# Mutating a nanobody against a Methanospirillum protein adenylyltransferase

Target, a protein adenylyltransferase from Methanospirillum (possibly a single domain): MTSAIKSEEIFSTLHHSLNVVKERYHVDKLALFGSRARGDAHDDSDIDILVDFAPGADLLDLSGLKLYYEDIFGRTVDVVPRRAIRQELREAILADAIEI

Starting nanobody (VHH), numbered sequentially rather than by an antibody scheme: DVQLVESGGGLVNPGGSLRLSCAASGRTSSILAMGWFRQAPGKEREFVVAINRFGVTKDAVSLEGRFTISRDNAKNTVYLQINSLRPEDTAVYYCASYGFVPRSEATDEANVDYWGQGTLVTVSS

Backbone model:
């Protein structure tokens, strides 16, 4: 019944919801990264989102953003603030990232 | 502008089944989710079921799984299968579409972007 989730549908959803999450969760920018951005994800793979938060954001914004997208996509969404990327992993993650 | 057109309503016997369809046209790229509400005579319109483009569903608890929604993304069409029909299921069934609304917010008709015209389901007693 349901088709496999394609990266294009994920990207489109992030793009069209961007204004909502900016207002609700103090988001500045979003990017898709990880297996969904590389195109090697399984249908049940997590969705990995890189976020730049606007000033004043807190842990409730992070957890709220995660829950918002999990409720839309029906699977685990890992939200990672850009400044929280470990330095040794930064180049690899950013090379794969697709900005929204 | 989105238009929603329901079909498949009619008269059925108790215990029977019916399949409703709702086809969306217009700016369908703005639709994340579609679903169904119903309004029985003399009652307020109530949420039945919804599904989004990722297959995530929300059902009204009181309907005990007798209502099954499915979606054909290529046709922008949703289907409502109604099984084990009871006289209290008699209602006008309305198709609804939503923007980018999480599953938990689909039950509130204030979050519906567009409504269909409704299709009448009558369960004889």
């Amino acid at each position: 019944m349901t088709s496999a989730i394609k990266s294009e549908e994920i990207f489109s959803t992030l793009h069209h919801s961007l204004n909502v999450v900016k207002e609700r969760y103090h988001v500045d920018k979003l990017a898709l990264f990880g297996s969904r951005a590389r195109g090697d994800a399984h249908d049940d793979s997590d969705i990995d989102i890189l976020v730049d938060f606007a000033p004043g954001a807190d842990l409730l914004d992070l957890s709220g953003l995660k829950l918002y997208y999990e409720d839309i996509f029906g699977r685990t969404v890992d939200v990672v603030p850009r400044r929280a990327i470990r330095q040794e992993l930064r180049e690899a993650i950013l090379a794969d990232a697709i900005e929204i | 502008d989105v238009q929603l057109v329901e079909s498949g309503g009619g008269l059925v016997n108790p215990g029977g089944s019916l399949r409703l369809s709702c086809a969306a046209s217009g700016r369908t790229s703005s639709i994340l989710a579609m679903g169904w509400f119903r309004q029985a005579p003399g009652k307020e319109r109530e949420f039945v079921v919804a599904i989004n483009r990722f297959g995530v569903t929300k059902d009204a608890v009181s309907l005990e799984g007798r209502f099954t929604i499915s979606r054909d993304n290529a046709k922008n069409t949703v289907y409502l299968q109604i099984n084990s029909l009871r006289p209290e299921d008699t209602a006008v069934y309305y198709c609804a579409s939503y923007g980018f609304v999480p599953r938990s917010e689909a039950t509130d008709e204030a979050n519906v972007d567009y409504w269909g015209q409704g299709t009448l389901v009558t369960v004889s007693s």

The site was mostly helical, combining the target's nonpolar Val20, Tyr68, Ile72 and Phe73 with polar or charged Glu9, Ser12, Thr13, His16, Ser17, Arg24 and Asp71. Ile5 and Gly74 lay in loops. The starting nanobody reached it through Leu32 in CDR1, Asn52 and Phe54 in CDR2, and Phe100 and residues 102–105 in CDR3.

All structures and effects described here are model predictions, untested by experiment. Each design was built on the running best and compared with it.

## Design 1: L32D + R103S

L32D + R103S was predicted to diminish binding sharply, and the complex could not be modelled reliably. The nanobody's Leu32 had rested against the target's Ile72, while its Arg103 had formed a salt bridge and a backbone hydrogen bond with Asp71. A carboxylate beside a nonpolar side chain is plausibly costly, but the two effects could not be separated. The starting nanobody remained the running best.

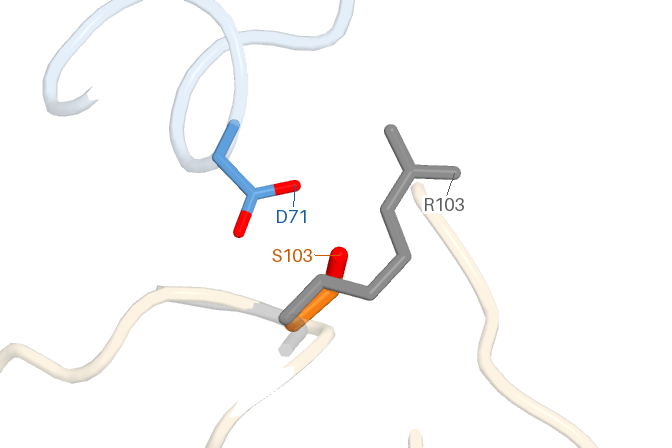
R103S near the target's Asp71, overlaid on the earlier pose, with the old side chain gray, the new one orange and target residues blue. In every panel, a dashed line is a polar contact in that particular model; some don't hold up in repeat predictions, and the text doesn't count them.

## Design 2: F54L + F100T + R103N

This combination was predicted to diminish binding and left the nanobody's placement uncertain. Its Phe54 had nestled among the target's Ile5, Glu9, Thr13, Ile72 and Phe73, and its Phe100 had lain against Thr13 and His16. Smaller side chains may have covered these surfaces poorly, while Asn103 lacked the charge for a salt bridge to Asp71. The mutations were dropped.

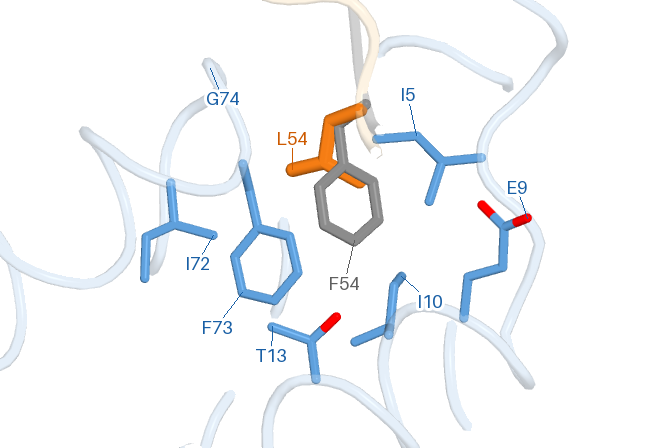
F54L overlaid on the earlier pose, with target residues including Ile5, Thr13, Ile72 and Phe73.

## Design 3: V56I + P102T + A106V

Together, V56I + P102T + A106V were predicted to boost binding. In CDR2, Val56 had only grazed target residues 71–74, whereas the longer Ile56 settled against Phe73 and Gly74. In CDR3, Thr102 kept proline's contacts with Tyr68 and Asp71, and position 106 had no lasting target contact before or after.

Elsewhere, the nanobody's Phe54 gained a backbone hydrogen bond to the target's Ser3, and Phe100 also reached Ser17. Ser104 lost its hydrogen bonds to Asp71, and Arg103 now leaned on that aspartate without a salt bridge. Better nonpolar packing at 56 was a plausible contributor, though no mutation was isolated. All three were carried forward as the running best.

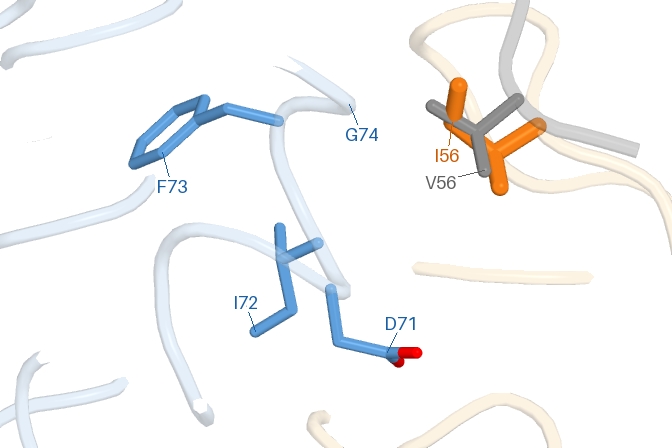
V56I beside the target's Asp71, Ile72, Phe73 and Gly74.

## Design 4: I56V + F100G + T107I

A large drop in binding was predicted for this design, which yielded no dependable complex. Glycine removed the nanobody's Phe100 ring, which had covered the target's Thr13, His16 and Ser17, and probably loosened CDR3. I56V shortened the side chain facing Phe73 and Gly74, while Thr107 had made no consistent target contact. Design 3 stayed the running best.

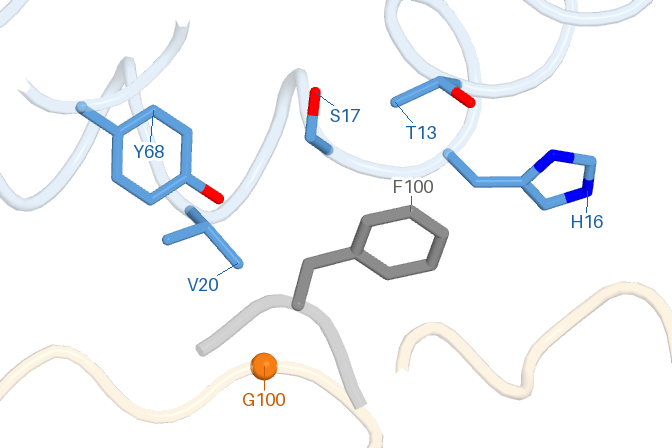
F100G overlaid on the earlier pose, with the target's Thr13, His16, Ser17, Val20 and Tyr68.

## Design 5: I56V + F100L + R103Y

These mutations were predicted to diminish binding greatly. The nanobody's Leu100 retained contact with the target's Ser17 but lost Thr13, His16 and the backbone hydrogen bond to Tyr68. Val56 again only skimmed the surface, and Tyr103 kept just the backbone bond to Asp71.

Unmutated nanobody residues suffered too: Leu32 left Ile72, Thr102 left Asp71, and Glu105 lost its salt bridge to Arg24. Such scattered losses suggested that the whole interface had shifted. Nothing was kept.

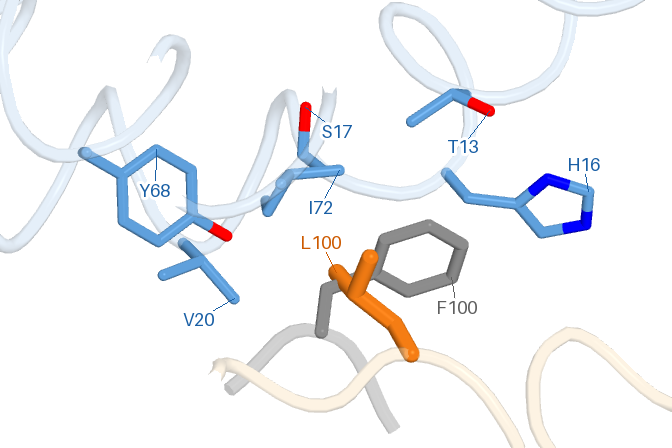
F100L with target residues including Thr13, His16, Ser17 and Tyr68.

## Design 6: R53S + F54H

Predicted binding fell steeply with R53S + F54H, and the binding geometry was uncertain. The nanobody's Arg53 had merely brushed the target's Ser12 and Thr13, so Phe54 had more contact to lose. Histidine is smaller and more polar, and may have been poorly suited to the Ile5, Ile72 and Phe73 patch. The pair was discarded.

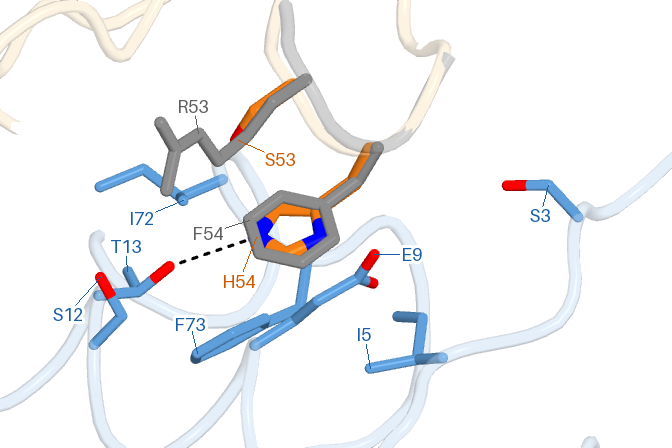
F54H and R53S with target residues including Ile5, Ser12, Thr13, Ile72 and Phe73.

## Design 7: F54Y + R103A

F54Y + R103A was predicted to diminish binding severely, with no trustworthy model of the complex. Tyrosine preserved the nanobody's ring at 54 but added a hydroxyl, which needs room and a hydrogen-bonding partner when buried. Alanine removed the arginine side chain that had lain against the target's Asp71. Either could have contributed, and design 3 stood.

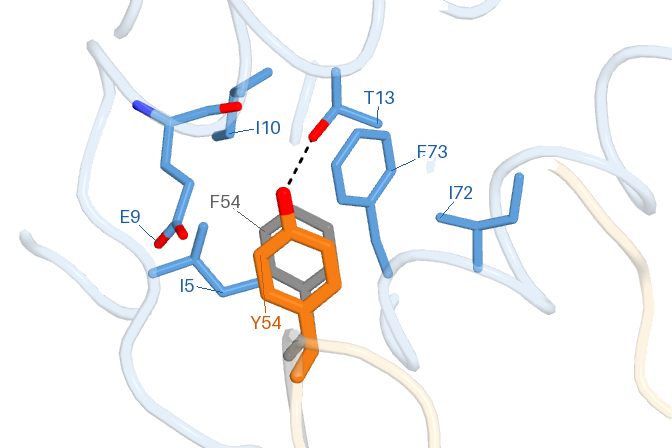
F54Y among the target's Ile5, Glu9, Ile10, Thr13, Ile72 and Phe73.

## Design 8: S29Y + F54K

This pair was also predicted to diminish binding greatly and was not kept. No reliable pose emerged. Lys54 put a charge where the nanobody's phenylalanine had met a largely nonpolar patch, and the target's nearby Glu9 apparently offered too little compensation. In CDR1, a bulky tyrosine replaced Ser29, which had only just reached the target's His16.

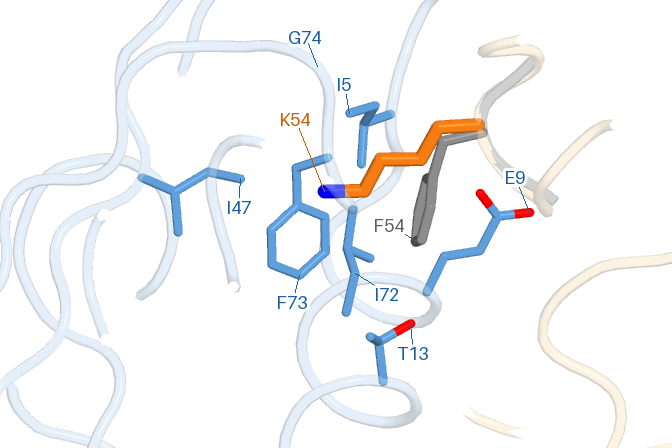
F54K overlaid on the earlier pose, with target residues including Ile5, Glu9, Ile72 and Phe73.

## Design 9: V101T + R103K + E105Q

Though chemically conservative, these CDR3 mutations were predicted to diminish binding strongly, and the docking was left in doubt. Gln105 could not reproduce the salt bridge between the nanobody's Glu105 and the target's Arg24. Thr101 added polarity where valine had lightly touched Ile72, and Lys103 kept a positive charge near Asp71. The lost ion pair was one possible cause. The running best was unchanged.

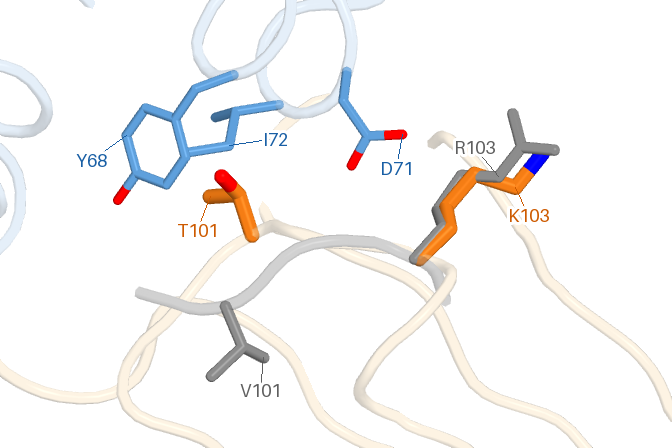
R103K and V101T overlaid on the earlier pose, with the target's Tyr68, Asp71 and Ile72.

## Design 10: R53K + F54V + R103A

The prediction was a large loss of binding, again without a credible complex. Valine at the nanobody's position 54 was still nonpolar but probably too short to span the target's Ile5, Thr13 and Phe73. R53K altered a marginal contact, and R103A shortened the side chain next to Asp71. None was carried forward.

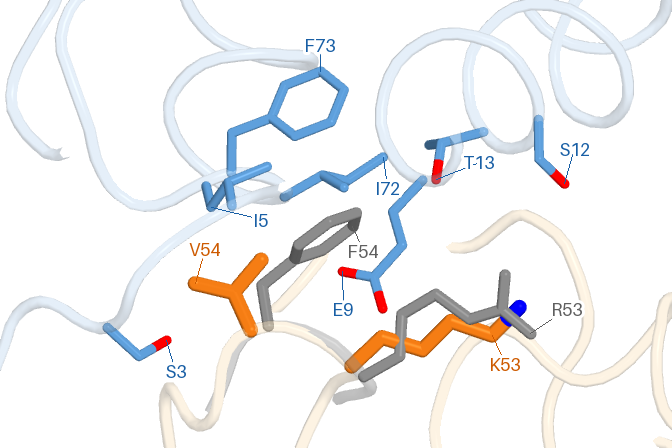
F54V and R53K overlaid on the earlier pose, with target residues including Ile5, Ser12, Thr13 and Phe73.

## Design 11: S29N + L32Y + I56L

These mutations were predicted to diminish binding sharply, and the nanobody could not be placed with confidence. Its Tyr32 may have crowded the target's Ile72, where leucine had fitted, and Leu56 moved the branch point of the side chain facing Phe73 and Gly74. Ser29 had been peripheral. With the cause unresolved, design 3 remained the running best.

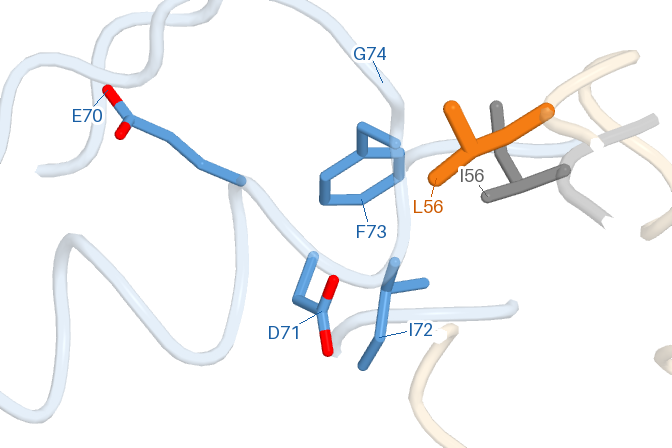
I56L beside the target's Glu70, Asp71, Ile72, Phe73 and Gly74.

## Design 12: R103S + D108N

R103S + D108N was predicted to boost binding and became the running best. The nanobody's Ser103 kept the backbone hydrogen bond to the target's Asp71 and added one from its hydroxyl, where arginine had simply rested against the aspartate. A short donor can suit a carboxylate because it has little flexibility to give up.

Position 108 had no persistent target contact either way, but an indirect benefit from removing its charge could not be excluded. The result also pointed to L32D as the likelier liability in design 1, although the backgrounds differed.

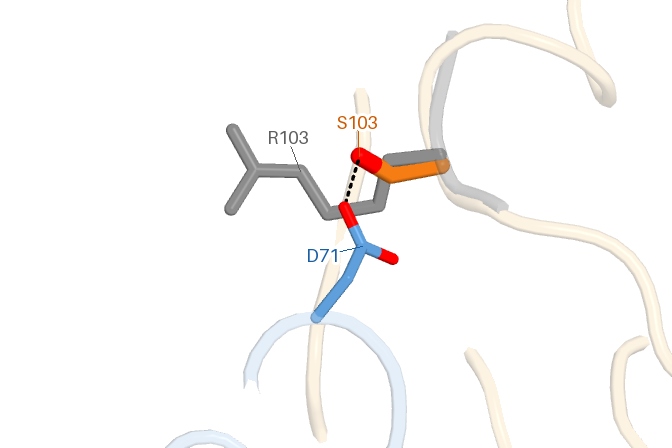
R103S beside the target's Asp71.

## Design 13: L32I + F100L + S103N

A steep decline in binding was predicted here. The nanobody's Ile32 left the target's Ile72 and only grazed Thr13. Leu100 met Ser17 and Val20 but gave up Thr13, His16 and the backbone bond to Tyr68, while Asn103 held Asp71 through its backbone alone. New contacts from Phe54 to the target's Ile10 and from Thr102 to Ile72 evidently did not compensate. Design 12 was retained.

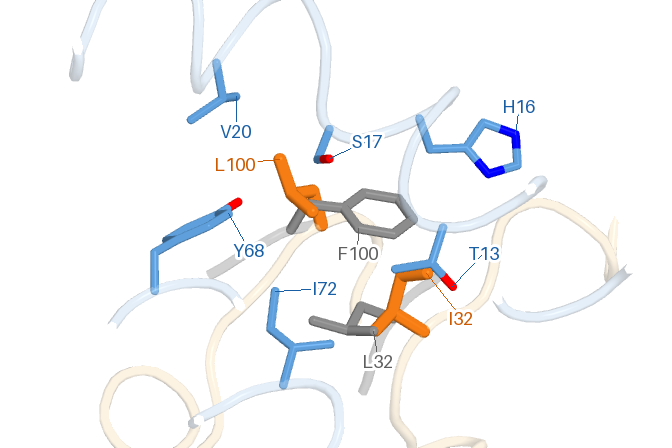
F100L and L32I with the target's Thr13, His16, Ser17, Val20, Tyr68 and Ile72.

## Design 14: F100W + S103K

F100W + S103K was predicted to diminish binding greatly and was set aside. Yet the nanobody's Trp100 preserved phenylalanine's contacts with the target's Thr13, His16, Ser17 and Tyr68. Lys103 kept the backbone bond to Asp71 but traded serine's side-chain hydrogen bond for simple packing. That loss may have mattered, but the contacts did not explain so large a drop.

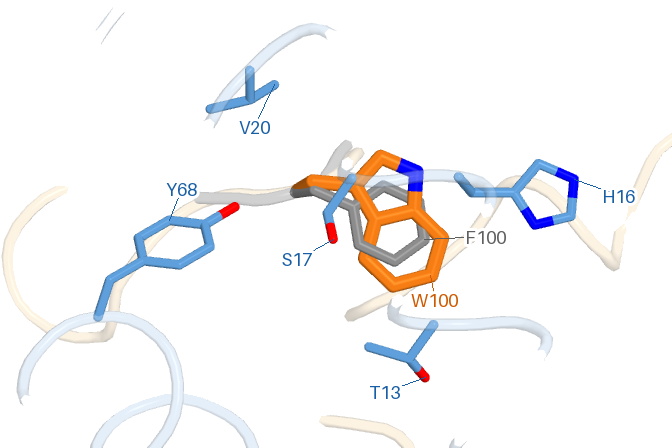
F100W with the target's Thr13, His16, Ser17, Val20 and Tyr68.

## Design 15: N52D + F100G + T102S

This set was predicted to diminish binding severely and produced no reliable complex. The nanobody's Asn52 had hydrogen-bonded to the backbone of the target's Ile72, probably as a donor, a role aspartate cannot ordinarily fill. Gly100 again removed the ring over Thr13 and His16, and Ser102 lacked threonine's methyl group near Tyr68 and Asp71. Design 12 held.

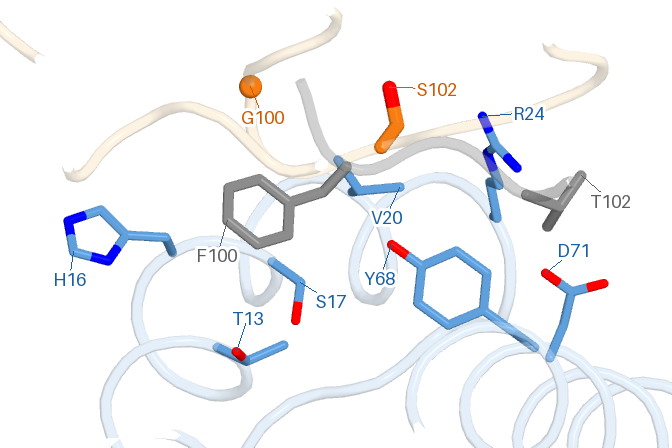
F100G and T102S overlaid on the earlier pose, with target residues including Thr13, His16, Tyr68 and Asp71.

## Design 16: F54Y + V101G

With F54Y + V101G, predicted binding diminished sharply and the pose was uncertain. Tyrosine again brought a hydroxyl toward the target's Ile5, Ile72 and Phe73. The nanobody's Val101 had made little contact with Ile72, but glycine may have made CDR3 too flexible. Neither mutation was kept.

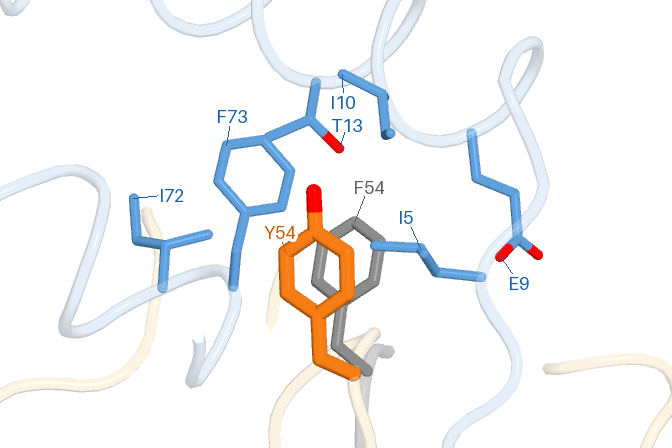
F54Y overlaid on the earlier pose, with target residues including Ile5, Thr13, Ile72 and Phe73.

## The overall best

Design 12 was the best, carrying V56I + P102T + R103S + A106V + D108N. It was predicted to bind far better than the starting nanobody, and its interface was modelled with confidence.

Final sequence: DVQLVESGGGLVNPGGSLRLSCAASGRTSSILAMGWFRQAPGKEREFVVAINRFGITKDAVSLEGRFTISRDNAKNTVYLQINSLRPEDTAVYYCASYGFVTSSEVTNEANVDYWGQGTLVTVSS

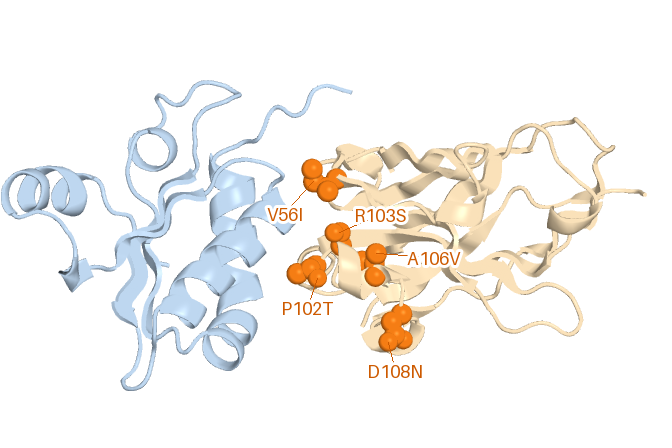
The final complex, with the target pale blue, the nanobody pale orange and side chains differing from the start as orange spheres.

## What this target wants from a binder

The predictions favored phenylalanine at two nanobody positions: 54, against the target's Ile5, Glu9, Thr13, Ile72 and Phe73, and 100, across Thr13, His16 and Ser17 with a backbone bond to Tyr68. Every design replacing either fared worse, even with another aromatic. Nonpolar support came from Leu32 against the target's Ile72 and Ile56 against Phe73 and Gly74, with Thr102 beside Tyr68 and Asp71.

The favored polar contacts were Asn52 to the backbone of the target's Ile72, a small hydroxyl at 103 to Asp71, and acidic Glu105 to Arg24. A positive charge opposite Asp71 was not required.

The predictions argued against smaller or more polar residues at 54 and 100, reshaping or charging Leu32, glycine at 100 or 101, and neutralizing Glu105. Because mutations always came in groups, each single-position preference remains an inference.